# Side-chain swaps in an antibody Fv modelled against a DUF7665 domain

The target was a DUF7665 domain-containing protein from Bacteroidota, possibly one domain of it: MKPDLLQFKQHVSEAGFQTGVDSDMWGIVDEDPEYPNWPLVIICVQAAPKDNHPDKYHFRFDLSGYPSQAPTACPWDVELQGRLPNEKWPKGSKFVSNTFNPAWNPNALYAPCDRLAMPGHEGWQAVFPELWWKPTFKIQAYLHFLHRLLNSADYANY

The starting Fv, numbered sequentially along each chain, was: VH: QVQLVQSGAEVRKPGASTKVSCKASGYTSMYGLFHWVRQAPGQGLEWMGIINFESGTATYAQKLQGRVTMTRDTSTSTVYMELSSLRSEDTAVYYCARDDSGFNPDGYPLEYWGQGTLVTVSS VL: QSVLTQPSSVSGTPGQRVTISCSGSSSNIVILGVNWYQQLPGTAPKLLIYGNDERDSGVPDRFSGSKSGTSASLAISGLQSEDEADYYCAAWDDSVIDVVFGGGTKLTVL

Structure prediction before any mutation:
Amino acid sequence: MKPDLLQFKQHVSEAGFQTGVDSDMWGIVDEDPEYPNWPLVIICVQAAPKDNHPDKYHFRFDLSGYPSQAPTACPWDVELQGRLPNEKWPKGSKFVSNTFNPAWNPNALYAPCDRLAMPGHEGWQAVFPELWWKPTFKIQAYLHFLHRLLNSADYANY
Amino acid sequence: QVQLVQSGAEVRKPGASTKVSCKASGYTSMYGLFHWVRQAPGQGLEWMGIINFESGTATYAQKLQGRVTMTRDTSTSTVYMELSSLRSEDTAVYYCARDDSGFNPDGYPLEYWGQGTLVTVSS
Amino acid sequence: QSVLTQPSSVSGTPGQRVTISCSGSSSNIVILGVNWYQQLPGTAPKLLIYGNDERDSGVPDRFSGSKSGTSASLAISGLQSEDEADYYCAAWDDSVIDVVFGGGTKLTVL
Repeated sequence: MKPDLLQFKQHVSEAGFQTGVDSDMWGIVDEDPEYPNWPLVIICVQAAPKDNHPDKYHFRFDLSGYPSQAPTACPWDVELQGRLPNEKWPKGSKFVSNTFNPAWNPNALYAPCDRLAMPGHEGWQAVFPELWWKPTFKIQAYLHFLHRLLNSADYANY
Repeated sequence: QVQLVQSGAEVRKPGASTKVSCKASGYTSMYGLFHWVRQAPGQGLEWMGIINFESGTATYAQKLQGRVTMTRDTSTSTVYMELSSLRSEDTAVYYCARDDSGFNPDGYPLEYWGQGTLVTVSS
Repeated sequence: QSVLTQPSSVSGTPGQRVTISCSGSSSNIVILGVNWYQQLPGTAPKLLIYGNDERDSGVPDRFSGSKSGTSASLAISGLQSEDEADYYCAAWDDSVIDVVFGGGTKLTVL
């Protein structure tokens, strides 16, 4: 079994992840214990109910080198089996649009916990230490960030 | 809209400390940053530091390291800036300002500003 | 003394186009976006331009910003008497891990 997959399986079996599942905050889509698409895993995150907005989003996580390397995520369309079309990405305040920004990178999120966003933003380590990915972090750190943002006043607030 | 309301003007002696408050009202972004910026009479703007409201983590301008402390109270949506060992050159209007652009792809734009707090240091 | 260099003053007549320069370095202006603030006498600064060239909400389109290399510029077209103010550029500086401001430019409308 690959070392990164082993770590991921350990972490998702723990209370920190499972409390989020039990609280309807997130869940792994199509849980196959063999993870045939590793390092790619689809995770659903619930969003606040808002008129004309989805109440959940799927994210494709690339977990290569997990947890020594940060995950990278993008919004995903499970029916189309592809990237969520740009117009369907989460919308809201400037914070939401800056984070969910396909013009910047359609395969990543602009956040301190995302592997593709971290290079060139070493100042984030000082300003956002709770989000700046460290090898001691677990996937729920990224999922808590997403869940908090998608359930915040920023979401669907123009 | 976010509104930032600061505490009133203060007069202090050299060597004392001052603590200025800044209360945010209205909508506030979850990961918004509060900045403190001061302006001595007839002078330009000088950045003092950032506090991350969510974590309480603060980063200070190198010139002020050791004299400035920034804190927050999440229950009242208030941030504080305390400057110790005051000198006459610390006489300034002290502003709080807020950046709600998230992780700052645009260089920390300060969209919301408090009204300013005059702190006068005189002997 | 400021890290970003601006002219101390500029002037123009109503209807004219004026520009205000902001000179920095590879440790600041190049890193992230440049922001511009207007400060009317006795008031707090107001954000005009962010991310080099994006106008803040409610800012007239006669204000525009640009960046080239280690320099940025604020342009004001169709100059009006209410534009008389101090103008500051600002940028993130990676070397000192600070926001840095220009020294400010006083715009006089003649």

The site centred on a hydrophobic target surface formed by Phe95, Tyr110, Ala111, Pro112, Trp124, Phe128, Leu131 and Phe145, against which heavy-chain Phe103 rested. Around it lay the target's charged Lys94, Glu130, Arg148 and Asp154. All structures and outcomes described here were computed, and none was measured experimentally.

## Heavy-chain Y27T/Y31K/L33M/F103M

These swaps replaced the central Phe103 along with Tyr27, which touched target Ala153 and Asp154; Tyr31, on target Phe95, Leu131 and Phe145; and Leu33, on target Val127 and Phe128. The mutant was predicted to bind much more weakly than the starting design. It could not be placed reliably, plausibly because three aromatic rings were removed together.

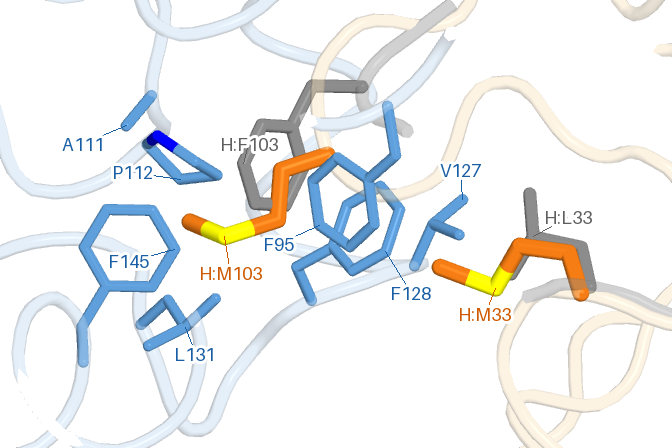
Heavy-chain F103M and L33M are overlaid on the starting pose near target Phe95, Val127 and Phe128, with old side chains gray, new ones orange and target residues blue. In every panel, a dashed line is a polar contact in that particular model; the text counts only contacts that most of the models share.

## Heavy-chain S29L/S55N/G102L

Ser29 hydrogen-bonded to target Asp154, while Ser55 grazed target Pro129 and Glu130, and Gly102 grazed target Phe95 and Phe128. Predicted binding was far weaker. Leu102 packed against both phenylalanines and Asn55 stayed peripheral, but Leu29 lost contact and heavy-chain Tyr27 left the target. Bulk at position 102 may have displaced the neighbouring loop.

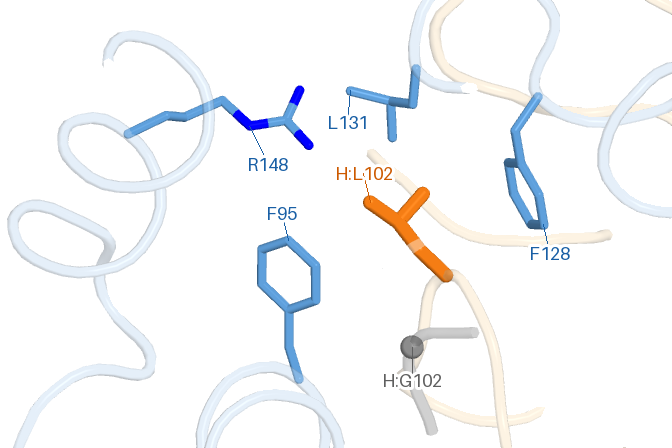
Heavy-chain G102L is shown with target Phe95, Phe128, Leu131 and Arg148.

## Heavy-chain S55R/G102S/F103Y/Y108F

Here the central Phe103 changed alongside the lightly engaged Ser55, Gly102 and Tyr108, the last of which brushed target Val127. The mutant was expected to bind much more weakly, and no dependable complex emerged. Two new hydroxyls at the hydrophobic centre were a possible cause.

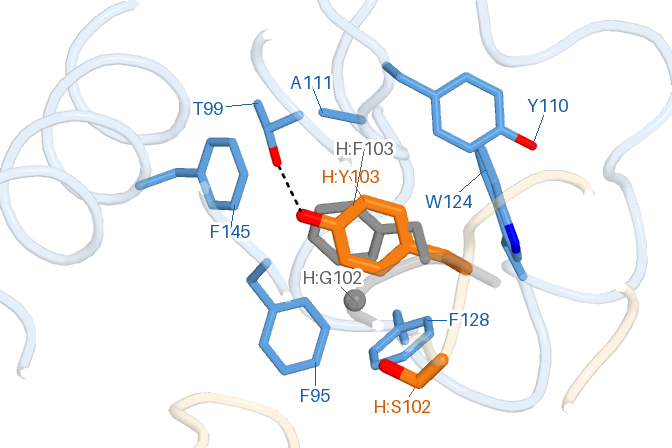
Heavy-chain F103Y and G102S appear beside target Phe95, Thr99, Tyr110 and Trp124.

## Heavy-chain N104R/P105I

Asn104 skimmed target Tyr110 and Phe128, and Pro105 lay against target Asn98 and Tyr110. The pair was predicted to bind more weakly. Ile105 kept Tyr110, but Arg104 found no stable partner and heavy-chain Ser101 left target Lys94. A long, charged side chain may have fitted poorly beside the aromatic centre.

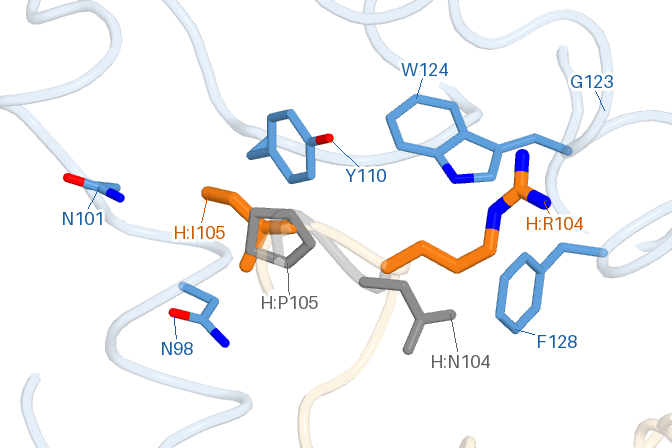
Heavy-chain P105I and N104R are drawn with target Asn98, Tyr110, Trp124 and Phe128.

## Heavy-chain E54D/F103Q

Glu54 formed a salt bridge with target Arg148, and Phe103 covered the hydrophobic centre. Modelled binding was much weaker, with no trustworthy pose. Because aspartate preserved the charge, the likelier cause was glutamine's polar amide among nonpolar target residues.

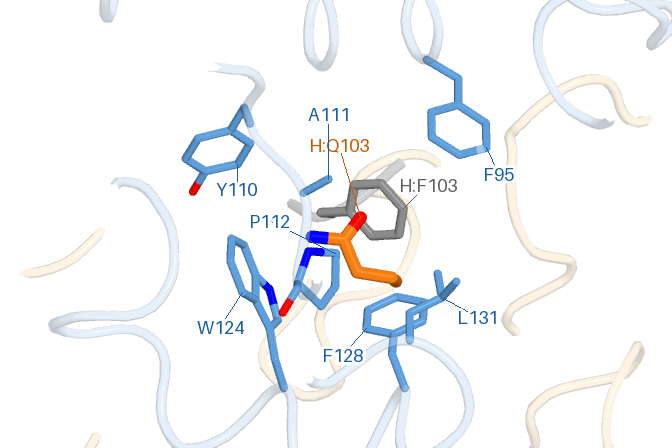
Heavy-chain F103Q is overlaid on the starting pose among target Phe95, Tyr110, Trp124 and Phe128.

## Heavy-chain S29Y/T57W

Aromatic rings replaced Ser29, the partner of target Asp154, and Thr57, which rested on target Pro129. This mutant was predicted to bind more weakly. Trp57 still met Pro129, but Tyr29 only brushed Asp154, and heavy-chain Ser101 and Phe103 lost their backbone hydrogen bonds to target Asn98 and Trp124. Peripheral bulk may have unsettled the centre.

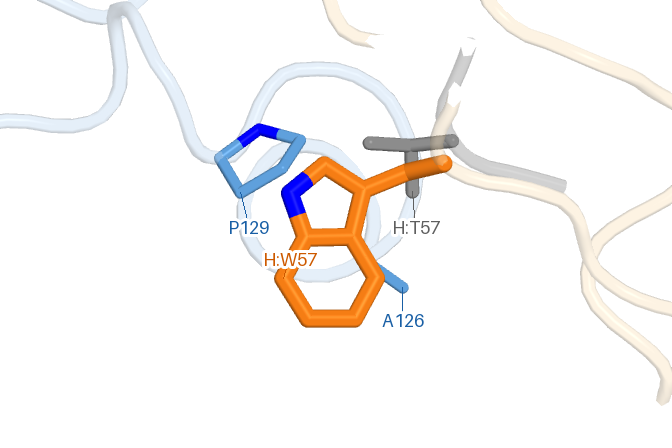
Heavy-chain T57W is shown beside target Ala126 and Pro129.

## Heavy-chain E54Q/F103L/P105G

These swaps altered Glu54, paired with target Arg148; the central Phe103; and Pro105, on target Asn98 and Tyr110. Binding was predicted to weaken. Neutral Gln54 lost the salt bridge, and Gly105 scarcely reached Tyr110. Leu103 kept its backbone hydrogen bond but no longer packed on target Tyr110, Ala111, Trp124 or Leu131, suggesting that it was too small.

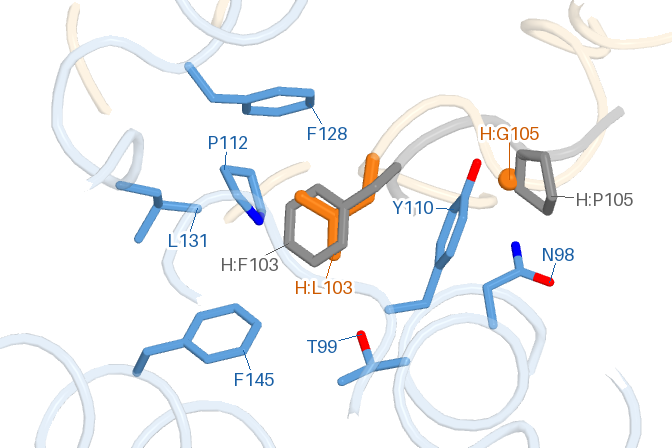
Heavy-chain F103L and P105G appear with target Asn98, Tyr110, Pro112 and Phe128.

## Heavy-chain Y31L/F103Y/P105L/E111T

Tyr31 and Phe103 shared target Phe95, Leu131 and Phe145, Pro105 met target Asn98 and Tyr110, and Glu111 grazed target Lys94. The combination was predicted to bind more weakly. Leu31 retained only Phe95, Leu105 lay on target Trp104 and Tyr110, and Thr111 made no lasting contact. Tyr103 hydrogen-bonded to target Thr99, but the backbone bonds to target Trp124 and Asn98 disappeared, perhaps because the loop moved to accommodate the hydroxyl.

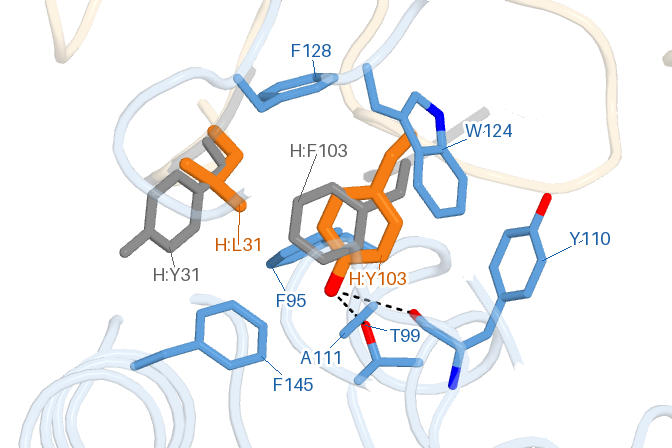
Heavy-chain F103Y and Y31L are drawn with target Phe95, Thr99, Trp124 and Phe145.

## Heavy-chain Y31N/D100F/S101D/P105A

Tyr31 packed on target Phe95, Leu131 and Phe145, and Asp100 brushed Phe95. Ser101 touched target Lys94 and, like Pro105, target Asn98. Much weaker binding was predicted, and the mutant's position was uncertain. Polar Asn31 probably suited its nonpolar neighbours poorly, although any of the swaps could have contributed.

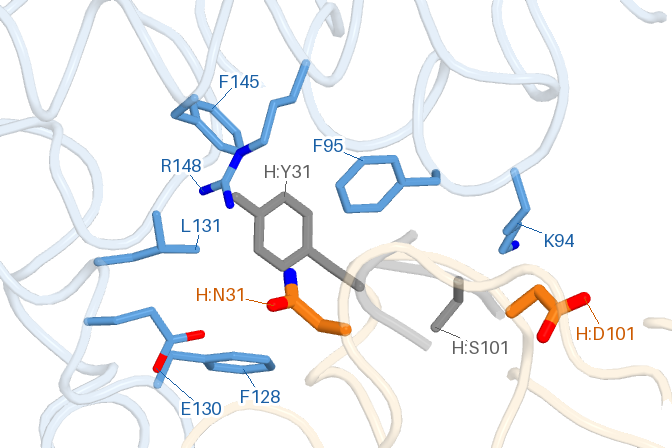
Heavy-chain Y31N and S101D are shown near target Lys94, Phe95, Leu131 and Phe145.

## Heavy-chain Y27I/M30D/I50P/P105R

Tyr27 and Met30 both hydrogen-bonded to target Asp154, with Met30 also lying on target Arg148, Leu149 and Ser152. Ile50 grazed target Val127, and Pro105 met target Asn98 and Tyr110. The mutant was expected to bind more weakly. Pro50 packed on Val127 and Arg105 kept proline's partners, but Ile27 and Asp30 largely disengaged. Asp30 offered little nonpolar surface and may have been repelled by Asp154.

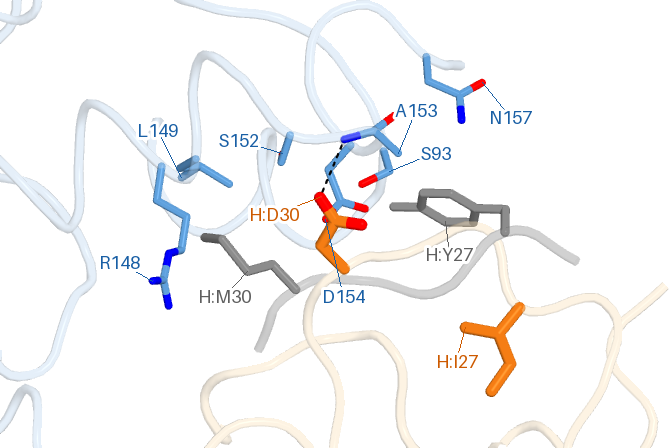
Heavy-chain M30D and Y27I appear beside target Arg148, Leu149, Ser152 and Asp154.

## Heavy-chain S29V/G102N/F103Y

These swaps affected Ser29, bonded to target Asp154; Gly102, close to target Phe95 and Phe128; and the central Phe103. Predicted binding fell sharply, and no convincing pose was found. Tyr103 had been accommodated with glycine beside it, so crowding at position 102 plausibly added to the damage.

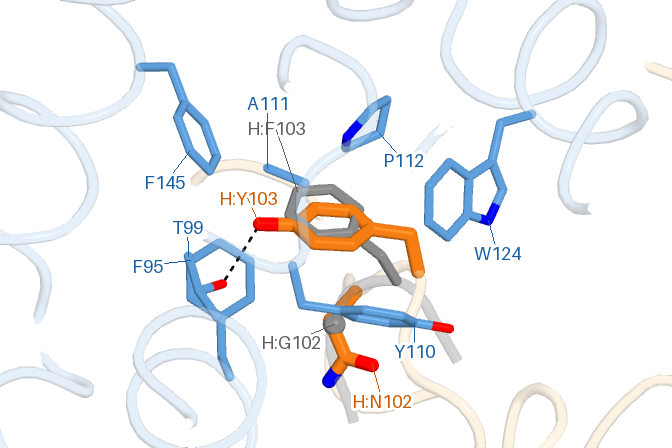
Heavy-chain F103Y and G102N are drawn with target Phe95, Thr99, Tyr110 and Trp124.

## Heavy-chain M30L/S101G/P105I

Met30 lay on target Arg148, Leu149 and Ser152, Ser101 touched target Lys94 and Asn98, and Pro105 met target Asn98 and Tyr110. This mutant was predicted to bind more tightly and replaced the starting design as the current lead. Leu30 reached target Phe95, and Ile105 added target Trp104. Gly101 gave up serine's contacts, but heavy-chain Asp100 formed a salt bridge with Lys94. Broader hydrophobic coverage and a more pliable loop were plausible reasons, and the result cast suspicion on Arg104 in N104R/P105I.

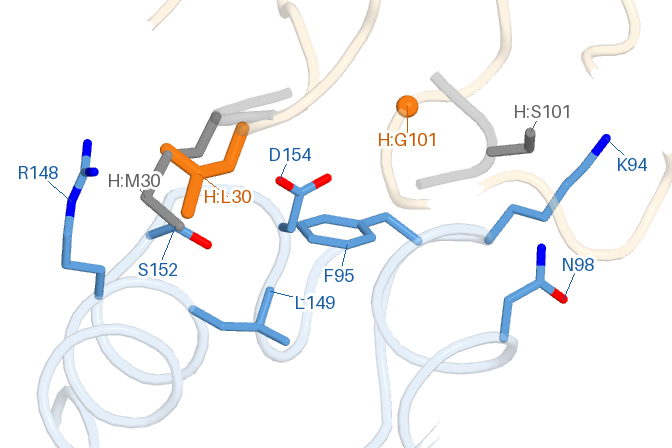
Heavy-chain M30L and S101G are shown with target Lys94, Phe95, Asn98 and Arg148.

## Heavy-chain D100N/G102D

In the current lead, Asp100 paired with target Lys94, and Gly102 skimmed target Phe95 and Phe128. The mutant was predicted to bind far more weakly. The pose shifted, Asn100 lost the target, and Asp102 settled against target Asn98. Moving the charge from beside a lysine to beside aromatic rings was probably costly at both positions.

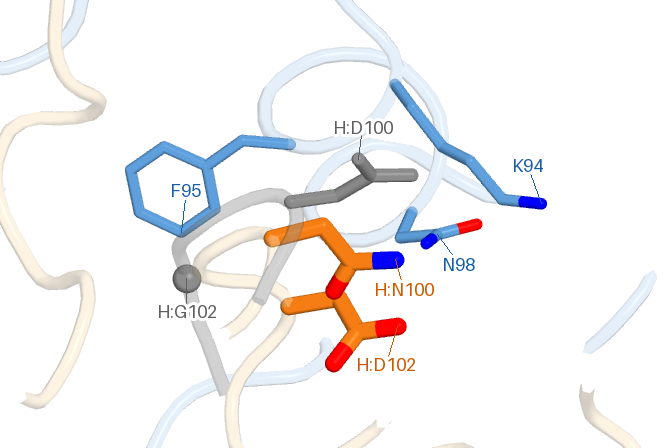
Heavy-chain G102D and D100N appear with target Lys94, Phe95 and Asn98.

## Light-chain L32S/Y50F

Leu32 grazed target Tyr110 and His121, and the framework residue Tyr50 rested on target Lys94. Predicted binding was essentially unchanged, and the swaps were not retained. Ser32 lost contact, while Phe50 still met Lys94, suggesting that the hydroxyl was dispensable. Heavy-chain Asn104 gained hydrogen bonds to target Tyr110 and Trp124 without evident net benefit.

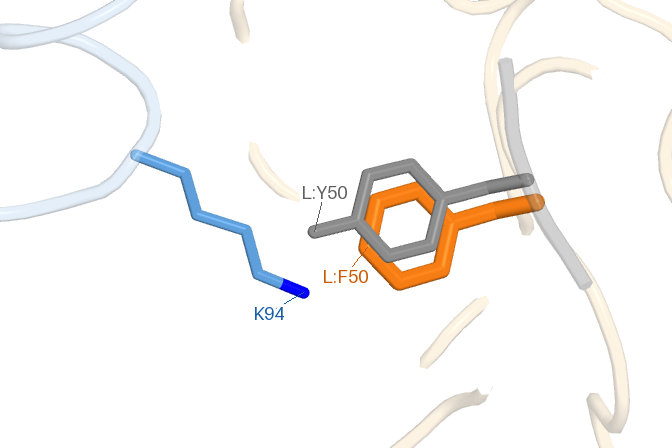
Light-chain Y50F is shown beside target Lys94.

## Heavy-chain E54D/T57V and light-chain V34I/I97V

Heavy-chain Glu54 and Thr57 engaged target Arg148 and Pro129, respectively. Light-chain Val34 had no regular partner, and Ile97 brushed target Gly123. Tighter binding was predicted, making this mutant the current lead. Heavy-chain Asp54 kept the salt bridge and Val57 kept Pro129. Light-chain Ile34 remained uninvolved, but Val97 and Trp92 packed on target Ala126 and Val127, respectively. These conservative swaps may together have seated the Fv more closely along that edge.

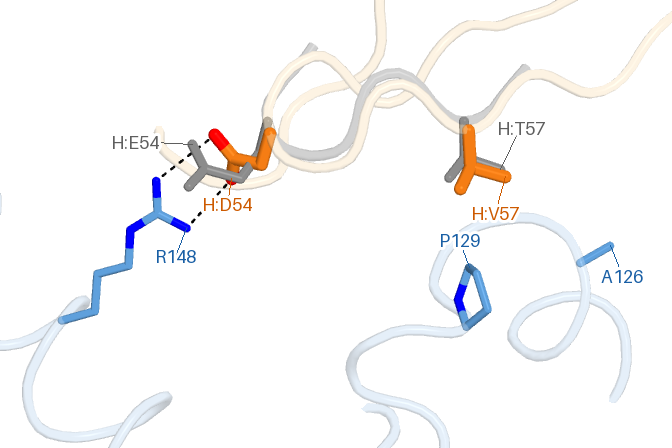
Heavy-chain E54D and T57V are drawn with target Ala126, Pro129 and Arg148.

## Heavy-chain V57L/T59R/F103Y

Val57 rested on target Pro129, Thr59 grazed target Ala126, and Phe103 occupied the centre. The mutant was predicted to bind much more weakly than the current lead. Leu57 and Arg59 packed on those same partners, and Tyr103 again bonded to target Thr99. However, heavy-chain Asn104 left target Trp124, while Ile105 lost target Asn98 and its backbone bond to Tyr110. The hydroxyl may again have disturbed the loop.

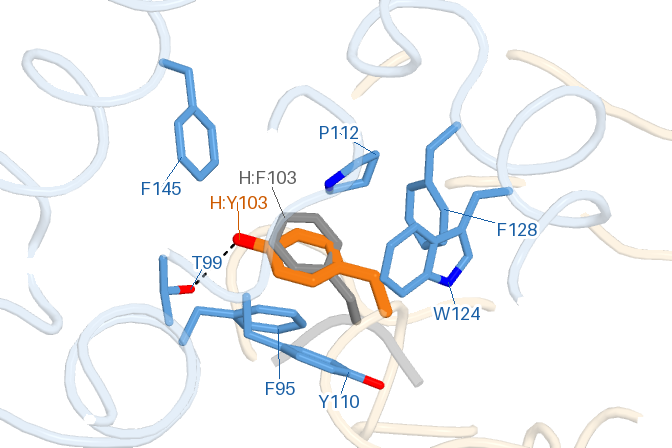
Heavy-chain F103Y appears among target Phe95, Thr99, Tyr110 and Trp124.

## Heavy-chain Y31L/S55D

Tyr31 packed on target Phe95, Leu131 and Phe145 and now also hydrogen-bonded to target Arg148, while Ser55 skimmed target Glu130. The mutant was predicted to bind more tightly and became the current lead. Leu31 lay on target Phe95 and Phe128, and Asp55 stayed marginal. Heavy-chain Thr59, Asp100 and Gly101 gained hydrogen bonds to target Ala126, Phe95 and Asn98, respectively, although heavy-chain Asn52 lost its own. Leucine may have permitted a closer approach, but it had also appeared in a mutant with weaker predicted binding, so any benefit probably depended on context.

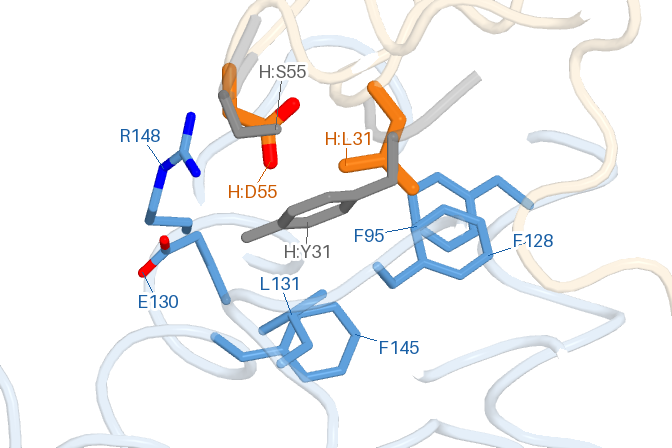
Heavy-chain Y31L and S55D are shown with target Phe95, Phe128, Glu130 and Arg148.

## The resulting design

The best design carried heavy-chain M30L/Y31L/E54D/S55D/T57V/S101G/P105I and light-chain V34I/I97V. Its interface was modelled with confidence, and it was predicted to bind far more tightly than the starting Fv.

Its sequence was: VH: QVQLVQSGAEVRKPGASTKVSCKASGYTSLLGLFHWVRQAPGQGLEWMGIINFDDGVATYAQKLQGRVTMTRDTSTSTVYMELSSLRSEDTAVYYCARDDGGFNIDGYPLEYWGQGTLVTVSS VL: QSVLTQPSSVSGTPGQRVTISCSGSSSNIVILGINWYQQLPGTAPKLLIYGNDERDSGVPDRFSGSKSGTSASLAISGLQSEDEADYYCAAWDDSVVDVVFGGGTKLTVL

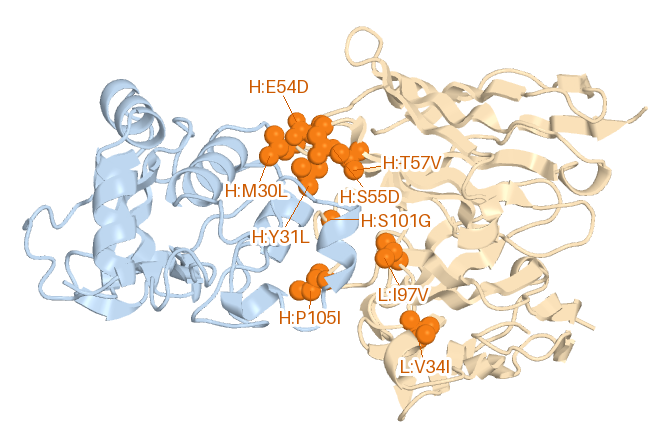
The whole complex is shown with the target pale blue, the binder pale orange and side chains differing from the start as orange spheres.

## What the predictions favored

The predictions favored phenylalanine at heavy-chain 103, covering the target's hydrophobic centre, with glycine at 102. Every mutant altering either had weaker predicted binding, although no swap was tested alone. Around this core, they favored aliphatic heavy-chain residues: leucines at 30 and 31 against target Phe95, valine at 57 on target Pro129, and isoleucine at 105 against target Trp104 and Tyr110.

The favored polar contacts were an acid at heavy-chain 54 facing target Arg148 and backbone hydrogen bonds from heavy-chain Leu30, Asp100, Gly101 and Phe103 to target Asp154, Phe95, Asn98 and Trp124, respectively. The light chain contributed at the rim, around target His121 to Val127.

On this evidence, the changes to avoid were smaller or more polar residues at heavy-chain 103, including tyrosine, any side chain at 102, polar or charged replacements at 30 and 31, and loss of Ser29 or Asp100.